# An antibody Fv against a Streptomyces thioredoxin family protein

The target was a thioredoxin family protein from Streptomyces: MTATADLLAVTDADFEKEVIASPIPVLVEFTASWCSPCRMMLPVLTQLAAERAGALKVLTMDVESNPRTQSDYSVLAMPTLIGFRNGEPITSLVGAVSGLRLREHFAGLL

The starting Fv, with each chain numbered sequentially, was: VH: EVQLLESGGGLVQPGGSLRLSCAASGITFDEFFRMYWVRQAPGKGLEWIGSINTNGEPSTYYADSAKGRFTISRDNSKNTLYLQMNSLRAEDTAVYYCARDRGYPPTGFSLWGQGTLVTVSS VL: DIQMTQSPSSLSASVGDRVTITCQASESNIYSVLAWYQQKPGKAPKLLIYRNSNLESGVPSRFSGSGSGTDFTLTISSLQPEDFATYYCQQSNLFNPNANTFGGGTKVEIK

Co-folded model of the target and the binder:
């Protein structure tokens, strides 16, 4: 996986494989096509994914096409970021934040 | 068919120890998210005792009533969950159930064993 | 710690009656989830409702869960002979594996 303009996406169909069964921690950004703050997070998340390649998986999930996982994790606002380790949700962050604040909040993922 | 079966209950004196087992059949532990111990004193309600994750490195969680006296462990190669109970007291007398969560995310205990009775009496 | 207040502790009803049982949590957040269980004498509990209002597979549609925040209700729309049992609510949390609290139970008896 290379750090590009777009992050890899996860869906209701592959959430178990890509997130729950992941051997490394996963950060999932729940997003929507009409979410301007979500677009502001893209460079921040892309940079994080590049810095932590092989140690952290950074994925996006479009809530418009993935309502099951959105409902399962009580995602009420976009963006919502949830960190996973060993299939367990560890912590969440709602709203767009700086790269510094993002790294502080999710420091426990590694 | 997926089943959970507790064993190891019985009569024990106060201050004694007992180890309960919960064997799973029809499915493996790495297809669960968490497993739980729940007890029910005679004529009383349900009390969560603790839980353990079944994937990755083991992490255990305990109710205050169990901390320091009870230890949850698992052996995934045997599909077996354990509850080691030490320093038993009369108020530990209960039917002990093992249970598993619904899956991802864990929002309810969807499968329960039949329970095993522990009686702590002199 | 979270306390669950379940009401009533017991009730008497006839076949065909609409039955409601309530639970109140001392606190909750958006990640708190509520489940409902049925237990018959000498048997293990059975999951009825998960994540507040979702019906577990194989549970009859006469059972429904409602509520949010701290106040929740289990409803049996038309009580059947097999529904005479004790019912428990349970609050847990998606991000706190130590948050597991059962209500005190409601015994539903034949009138």
């Amino acid at each position: 996986m290379t750090a590009t303009a777009d992050l890899l996406a996860v869906t209701d169909a592959d959430f178990e494989k890509e997130v729950i069964a992941s051997p490394i921690p996963v950060l999932v950004e729940f997003t929507a096509s009409w979410c301007s703050p979500c677009r502001m997070m893209l460079p921040v998340l892309t940079q994080l994914a590049a810095e932590r390649a092989g140690a952290l998986k950074v994925l996006t999930m479009d809530v418009e096409s993935n309502p099951r996982t959105q409902s399962d994790y009580s995602v009420l606002a976009m963006p919502t970021l949830i960190g996973f380790r060993n299939g367990e949700p560890i912590t969440s962050l709602v709203g767009a934040v700086s790269g510094l604040r993002l790294r502080e909040h999710f420091a426990g993922l590694l | 068919e997926v089943q959970l079966l507790e064993s190891g209950g019985g009569l024990v004196q106060p201050g004694g120890s007992l180890r309960l087992s919960c064997a799973a059949s029809g499915i493996t532990f790495d297809e669960f998210f968490r497993m739980y111990w729940v007890r029910q004193a005679p004529g009383k309600g349900l009390e969560w005792i603790g839980s353990i994750n079944t994937n990755g490195e083991p992490s255990t969680y305990y109710a205050d009533s169990a901390k320091g006296r009870f230890t949850i462990s698992r052996d995934n190669s045997k599909n077996t969950l354990y509850l080691q109970m030490n320093s038993l007291r009369a108020e530990d007398t209960a039917v002990y159930y093992c249970a598993r969560d619904r899956g991802y995310p864990p929002t309810g205990f969807s499968l329960w064993g039949q329970g095993t009775l522990v009686t702590v009496s002199s | 710690d979270i306390q669950m207040t379940q009401s009533p502790s017991s009730l008497s009803a006839s076949v065909g009656d609409r039955v409601t049982i309530t639970c109140q949590a001392s606190e909750s957040n958006i990640y708190s989830v509520l489940a409902w269980y049925q237990q018959k004498p000498g048997k293990a509990p059975k999951l009825l409702i998960y994540r507040n209002s979702n019906l577990e597979s194989g549970v009859p549609s006469r059972f429904s869960g409602s509520g949010s925040g701290t106040d929740f209700t289990l409803t049996i729309s038309s009580l059947q002979p097999e529904d005479f049992a004790t019912y428990y609510c349970q609050q847990s949390n998606l991000f706190n594996p130590n948050a597991n609290t059962f209500g005190g139970g409601t015994k539903v008896e034949i009138k």

All structures and mutation effects described here came from computational prediction and were not measured.

## The light-chain edge and the second heavy-chain loop

Round 1 introduced light-chain I30W. The isoleucine had packed against target L76 and hydrogen-bonded through its backbone to target S74. Predicted affinity fell sharply, and the starting design remained the working design. The variant could not be placed reliably on the target, perhaps because the bulky indole did not fit the space beside L76.

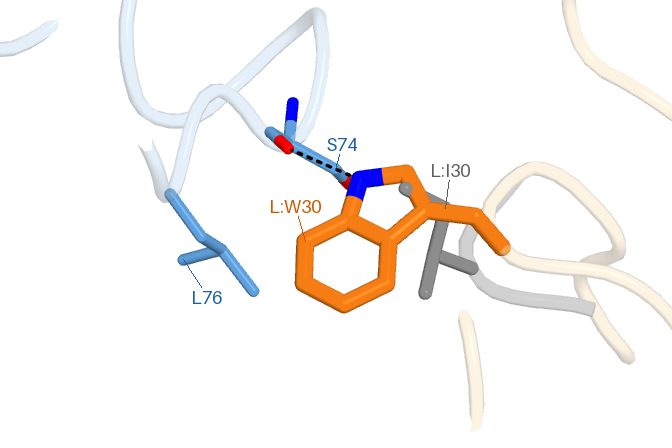
Light-chain I30W near target S74 and L76, with the old side chain gray, the new one orange and target residues blue. The close-ups each come from a single predicted structure, whose polar contacts are dashed; the text counts only contacts that most of the models share.

Round 2 combined heavy-chain N55G+G56R in CDR-H2, where both original residues only grazed target N86. Predicted affinity rose, and this became the working design. The new residues still only grazed N86, and heavy-chain P105 stopped packing on target D72, so the contacts did not explain the gain. Shifting the flexible glycine may have suited the loop, but neither mutation was tested alone.

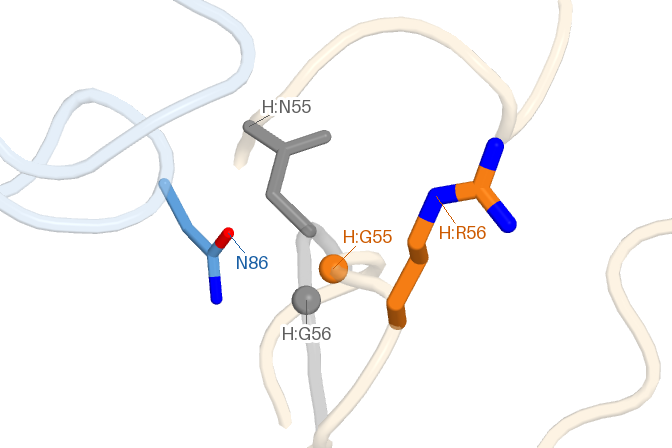
Heavy-chain N55G+G56R near target N86, with the old binder superimposed on the new pose.

Round 3 paired light-chain I30E+R51L. I30 had rested on target L76, while R51 had packed against target D72 and formed a salt bridge with it. Predicted affinity dropped steeply, and the pair was discarded. No dependable pose emerged. Placing a charge beside a leucine and removing an aspartate's positive partner were both plausible causes.

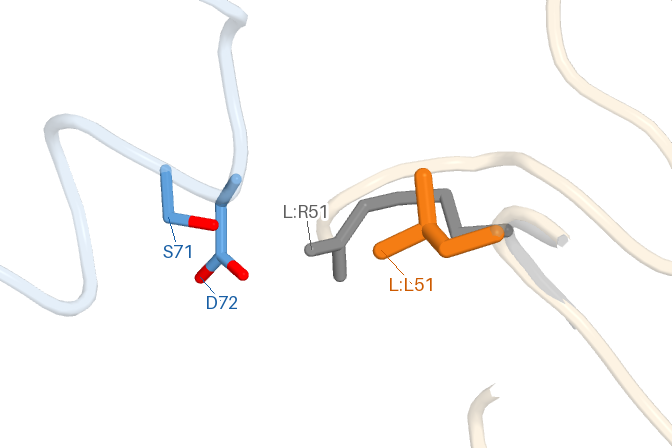
Light-chain R51L near target S71 and D72, with the variant superimposed on the earlier design's pose.

## The target strand around E88

Round 4 tested light-chain P97K in CDR-L3, where the proline had made no lasting target contact. Predicted affinity rose, and the mutation joined the working design. The lysine packed against target E88 and hydrogen-bonded to the backbone of target P89, while heavy-chain N53 gained packing and a hydrogen bond with E88. A long, positive side chain probably suited this acidic site and could donate a hydrogen bond, which proline could not.

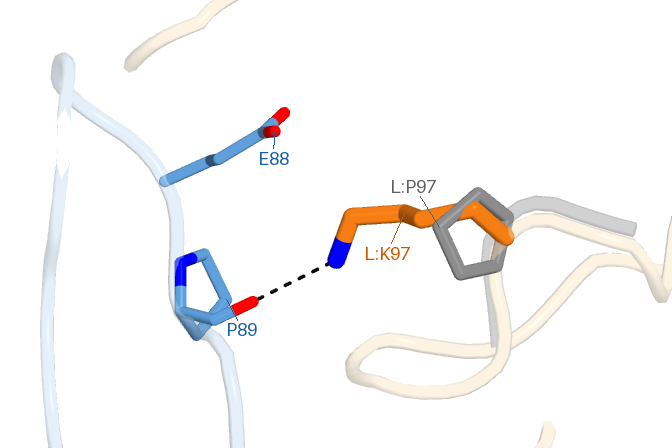
Light-chain P97K beside target E88 and P89.

## The rim from I20 to N86

Round 5 brought together heavy-chain F32Y + light-chain N96D. F32, in CDR-H1, had packed on target N86, and N96 had no persistent contact. Predicted affinity held steady, so the working design stayed as it was. The tyrosine touched target A21 as well as N86, and the aspartate found no partner. Heavy-chain N53 lost its hold on target E88 and light-chain K97 stopped packing there, possibly offsetting any benefit.

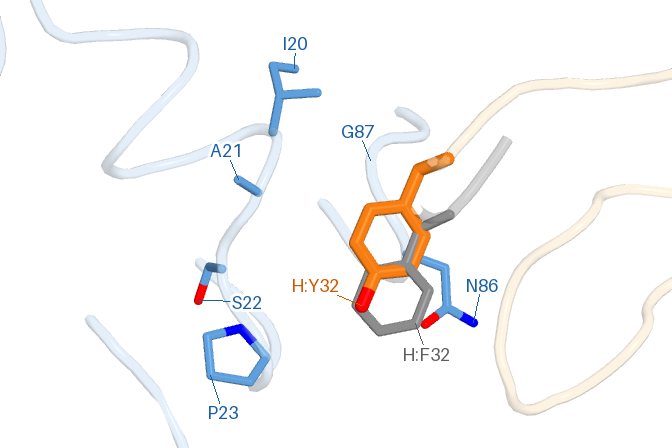
Heavy-chain F32Y beside target I20 to P23, N86 and G87.

Round 6 tried heavy-chain F32Y + light-chain N54D, replacing the phenylalanine on target N86 and a CDR-L2 asparagine with no regular partner. There was little change in predicted affinity, and neither mutation was kept. The tyrosine packed on target P23 and N86, and heavy-chain Y104 gained contact with target Y73. Against this, the new aspartate lay near the like charge of target D72, and heavy-chain N53 lost its packing on target E88.

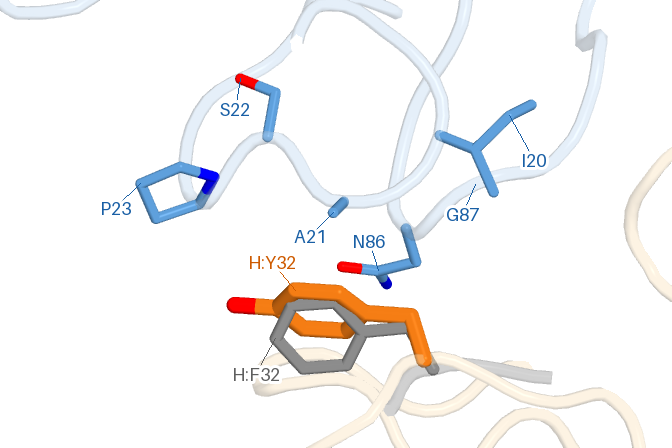
Heavy-chain F32Y with target I20 to P23, N86 and G87 nearby.

Round 7 made heavy-chain Y104L in CDR-H3, where the tyrosine had lain across target F15, E16 and I20. Predicted affinity fell, and the tyrosine was retained. Of those residues, leucine reached only I20, suggesting that this helical surface needed the breadth of an aromatic ring. Packing on target Y73 also passed from heavy-chain P106 to P105.

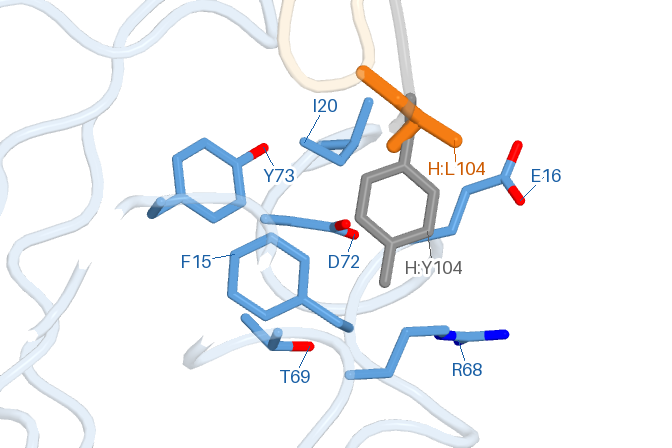
Heavy-chain Y104L among target F15, E16, I20, D72 and Y73.

Round 8 examined heavy-chain F32Y alone, adding a hydroxyl to the ring that had touched target N86. Predicted affinity was essentially unchanged, and the mutation was not adopted. The tyrosine packed on target A21 instead, and heavy-chain R56 hydrogen-bonded to the backbone of target P23. This rim apparently accepted either aromatic residue.

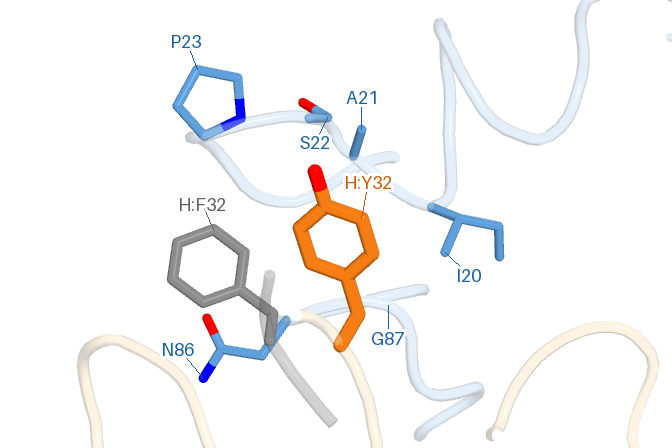
Heavy-chain F32Y next to target I20 to P23, N86 and G87.

## The heavy-chain loops and the surface around Y73

Round 9 tested heavy-chain D101Q, at a CDR-H3 position with no stable target contact. Predicted affinity stayed level, leaving the working design in place. The glutamine merely brushed target E88, heavy-chain Y104 lost target F15, and heavy-chain P105 replaced P106 on target Y73. Removing a negative charge near E88 might have seemed helpful, but the aspartate was probably too distant to matter much.

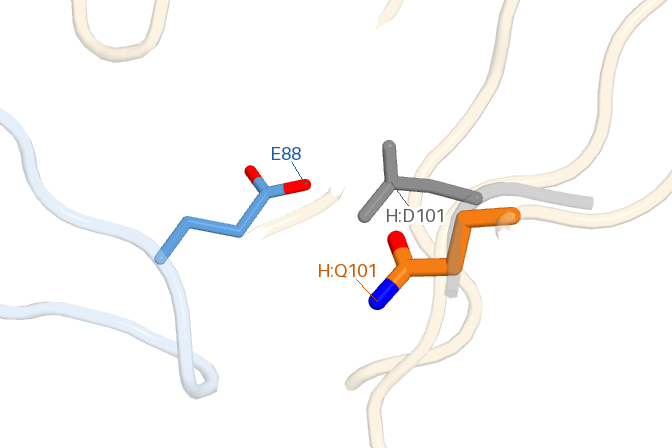
Heavy-chain D101Q near target E88.

Round 10 combined heavy-chain F32Y + light-chain L94I, whose original residues had packed on target N86 and Y73, respectively. Predicted affinity hardly moved, and the pair was set aside. The tyrosine spread over target I20, A21, N86 and G87, while the isoleucine kept Y73 and added target P89. Heavy-chain R56 and Y104 also gained contacts, but heavy-chain N53 let go of target E88. A longer list of contacts did not by itself mean stronger predicted binding.

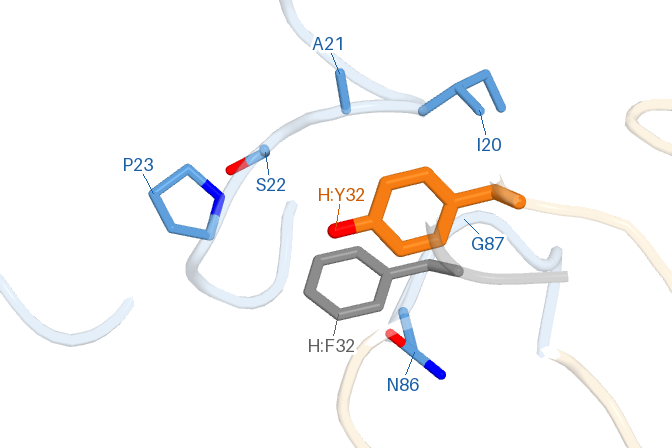
Heavy-chain F32Y facing target I20 to P23, N86 and G87.

Round 11 paired heavy-chain F32Y+P105A. F32 had rested on target N86, and P105 had only skimmed target D72. Predicted affinity fell, so both mutations were dropped. The tyrosine packed on target I20 and A21, and the alanine took over target Y73 from heavy-chain P106. Because F32Y alone had been neutral, P105A was the likelier cause. The rigid proline may have held CDR-H3 in a useful shape.

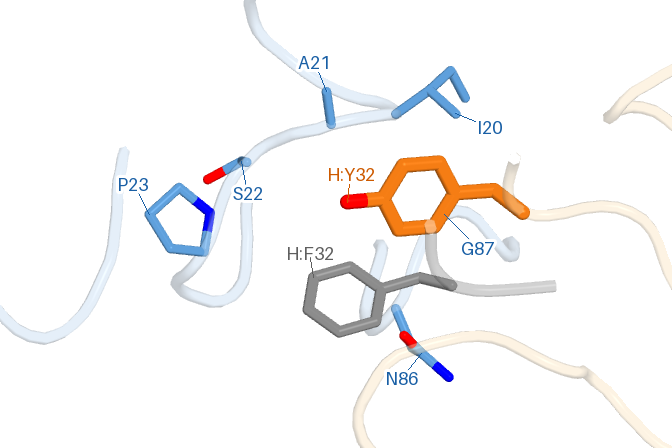
Heavy-chain F32Y alongside target I20 to P23, N86 and G87.

Round 12 introduced heavy-chain T28S in CDR-H1, where the threonine had no consistent target contact. Predicted affinity remained about the same, and the threonine stayed. Serine likewise made no steady contact, as expected for a conservative change away from the interface. Heavy-chain N53 lost its contacts with target E88, suggesting that these were dispensable.

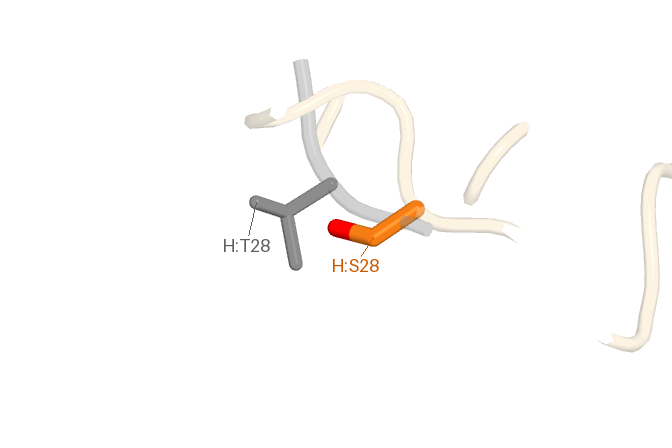
Heavy-chain T28S, with no target residue close enough to be drawn.

Round 13 made heavy-chain G103H, replacing a CDR-H3 glycine that had lightly touched target G87. Predicted affinity declined, and the glycine was kept. Histidine only grazed target E16 and I20, light-chain R51 stopped packing on target D72, and target Y73 again passed from heavy-chain P106 to P105. The loop may have needed glycine's small size or backbone freedom.

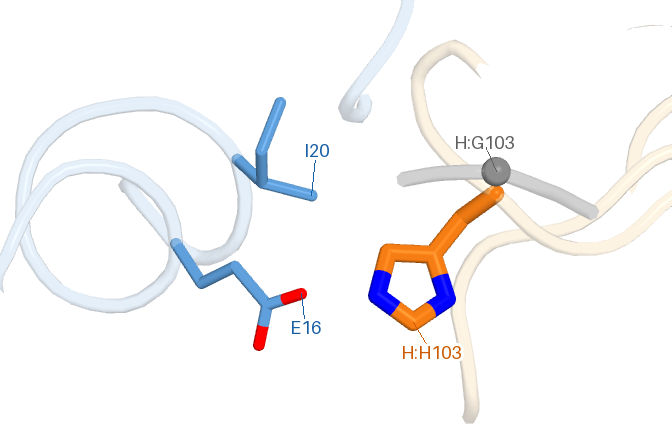
Heavy-chain G103H near target E16 and I20.

Round 14 tried heavy-chain E31D+F32Y. E31 had no lasting partner, and F32 had packed on target N86. The pair made no real difference to predicted affinity and was not carried forward. The aspartate stayed unengaged and the tyrosine kept N86, so both conservative changes appeared to preserve the existing arrangement.

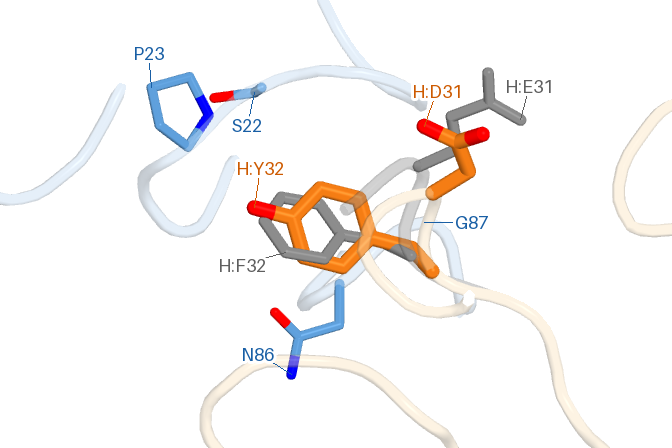
Heavy-chain E31D+F32Y near target S22, P23, N86 and G87.

## Contacts from both chains around Y73 and E88

Round 15 joined heavy-chain P106D + light-chain K97N. P106 had packed on target Y73, while K97 had packed on target E88 and hydrogen-bonded to the backbone of target P89. Predicted affinity plunged, and the working design was left unchanged. The model found no convincing pose. Aspartate was probably a poor partner for the aromatic ring, and asparagine lacked lysine's reach and charge, but their effects could not be separated.

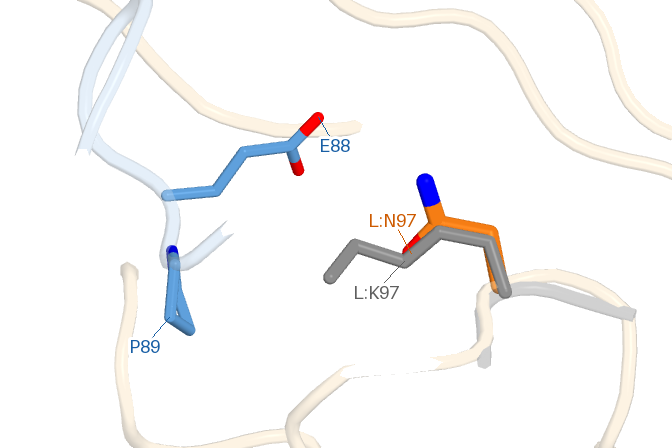
Light-chain K97N near target E88 and P89, with the variant superimposed on the earlier design's pose.

Round 16 combined heavy-chain R34K + light-chain Y31S. R34 had formed a salt bridge with target E88, and Y31 had packed on target S74 and hydrogen-bonded to target S92. Predicted affinity fell a long way, and the pair was rejected. The new lysine preserved the salt bridge, but the serine made no steady contact and light-chain K97 stopped packing on E88. Losing the tyrosine's reach was a plausible cause, although R34K may have contributed.

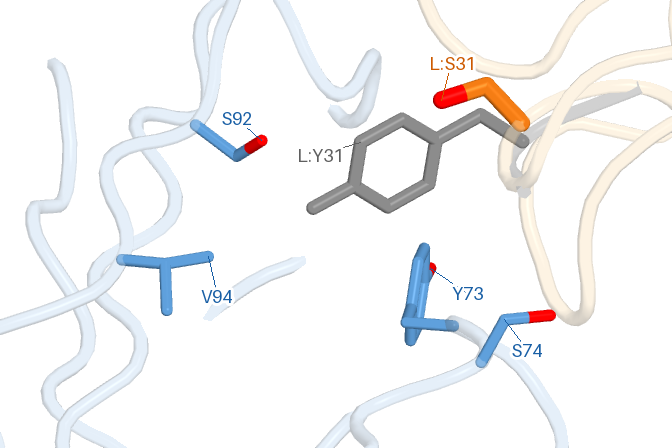
Light-chain Y31S near target Y73, S74, S92 and V94.

## What the target wanted from a binder

The best design carried heavy-chain N55G+G56R and light-chain P97K. Its interface was modelled with confidence, and its predicted affinity was far above that of the starting design.

Its sequence was: VH: EVQLLESGGGLVQPGGSLRLSCAASGITFDEFFRMYWVRQAPGKGLEWIGSINTGREPSTYYADSAKGRFTISRDNSKNTLYLQMNSLRAEDTAVYYCARDRGYPPTGFSLWGQGTLVTVSS VL: DIQMTQSPSSLSASVGDRVTITCQASESNIYSVLAWYQQKPGKAPKLLIYRNSNLESGVPSRFSGSGSGTDFTLTISSLQPEDFATYYCQQSNLFNKNANTFGGGTKVEIK

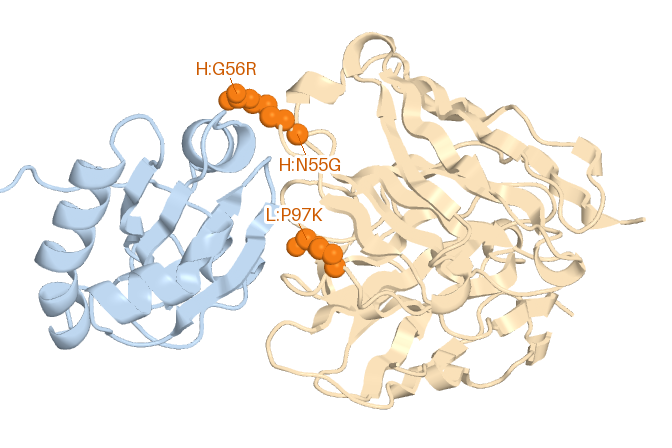
The final complex, with the target pale blue, the binder pale orange and side chains that differ from the start as orange spheres.

The predictions favored positive side chains facing the target's acidic residues: heavy-chain R34 and light-chain K97 at E88, and light-chain R51 at D72. They favored large aromatics at heavy-chain 104, across target F15, E16 and I20, and at light-chain 31, between target S74 and S92. Nonpolar packing came from light-chain I30 on target L76 and from light-chain L94 and heavy-chain P106 on target Y73. Light-chain F95 covered target I82 and P89 to S92, although it was never varied. Of these preferences, only K97, Y104 and I30 were supported by single mutations.

The predictions also favored keeping heavy-chain G103 and P105, probably for loop shape, while conservative changes at heavy-chain 28, 31 and 32 made little difference. They argued against tryptophan at light-chain 30, against shrinking the interface tyrosines and, less certainly, against putting acids on nonpolar patches or removing the positive charges beside target D72 and E88.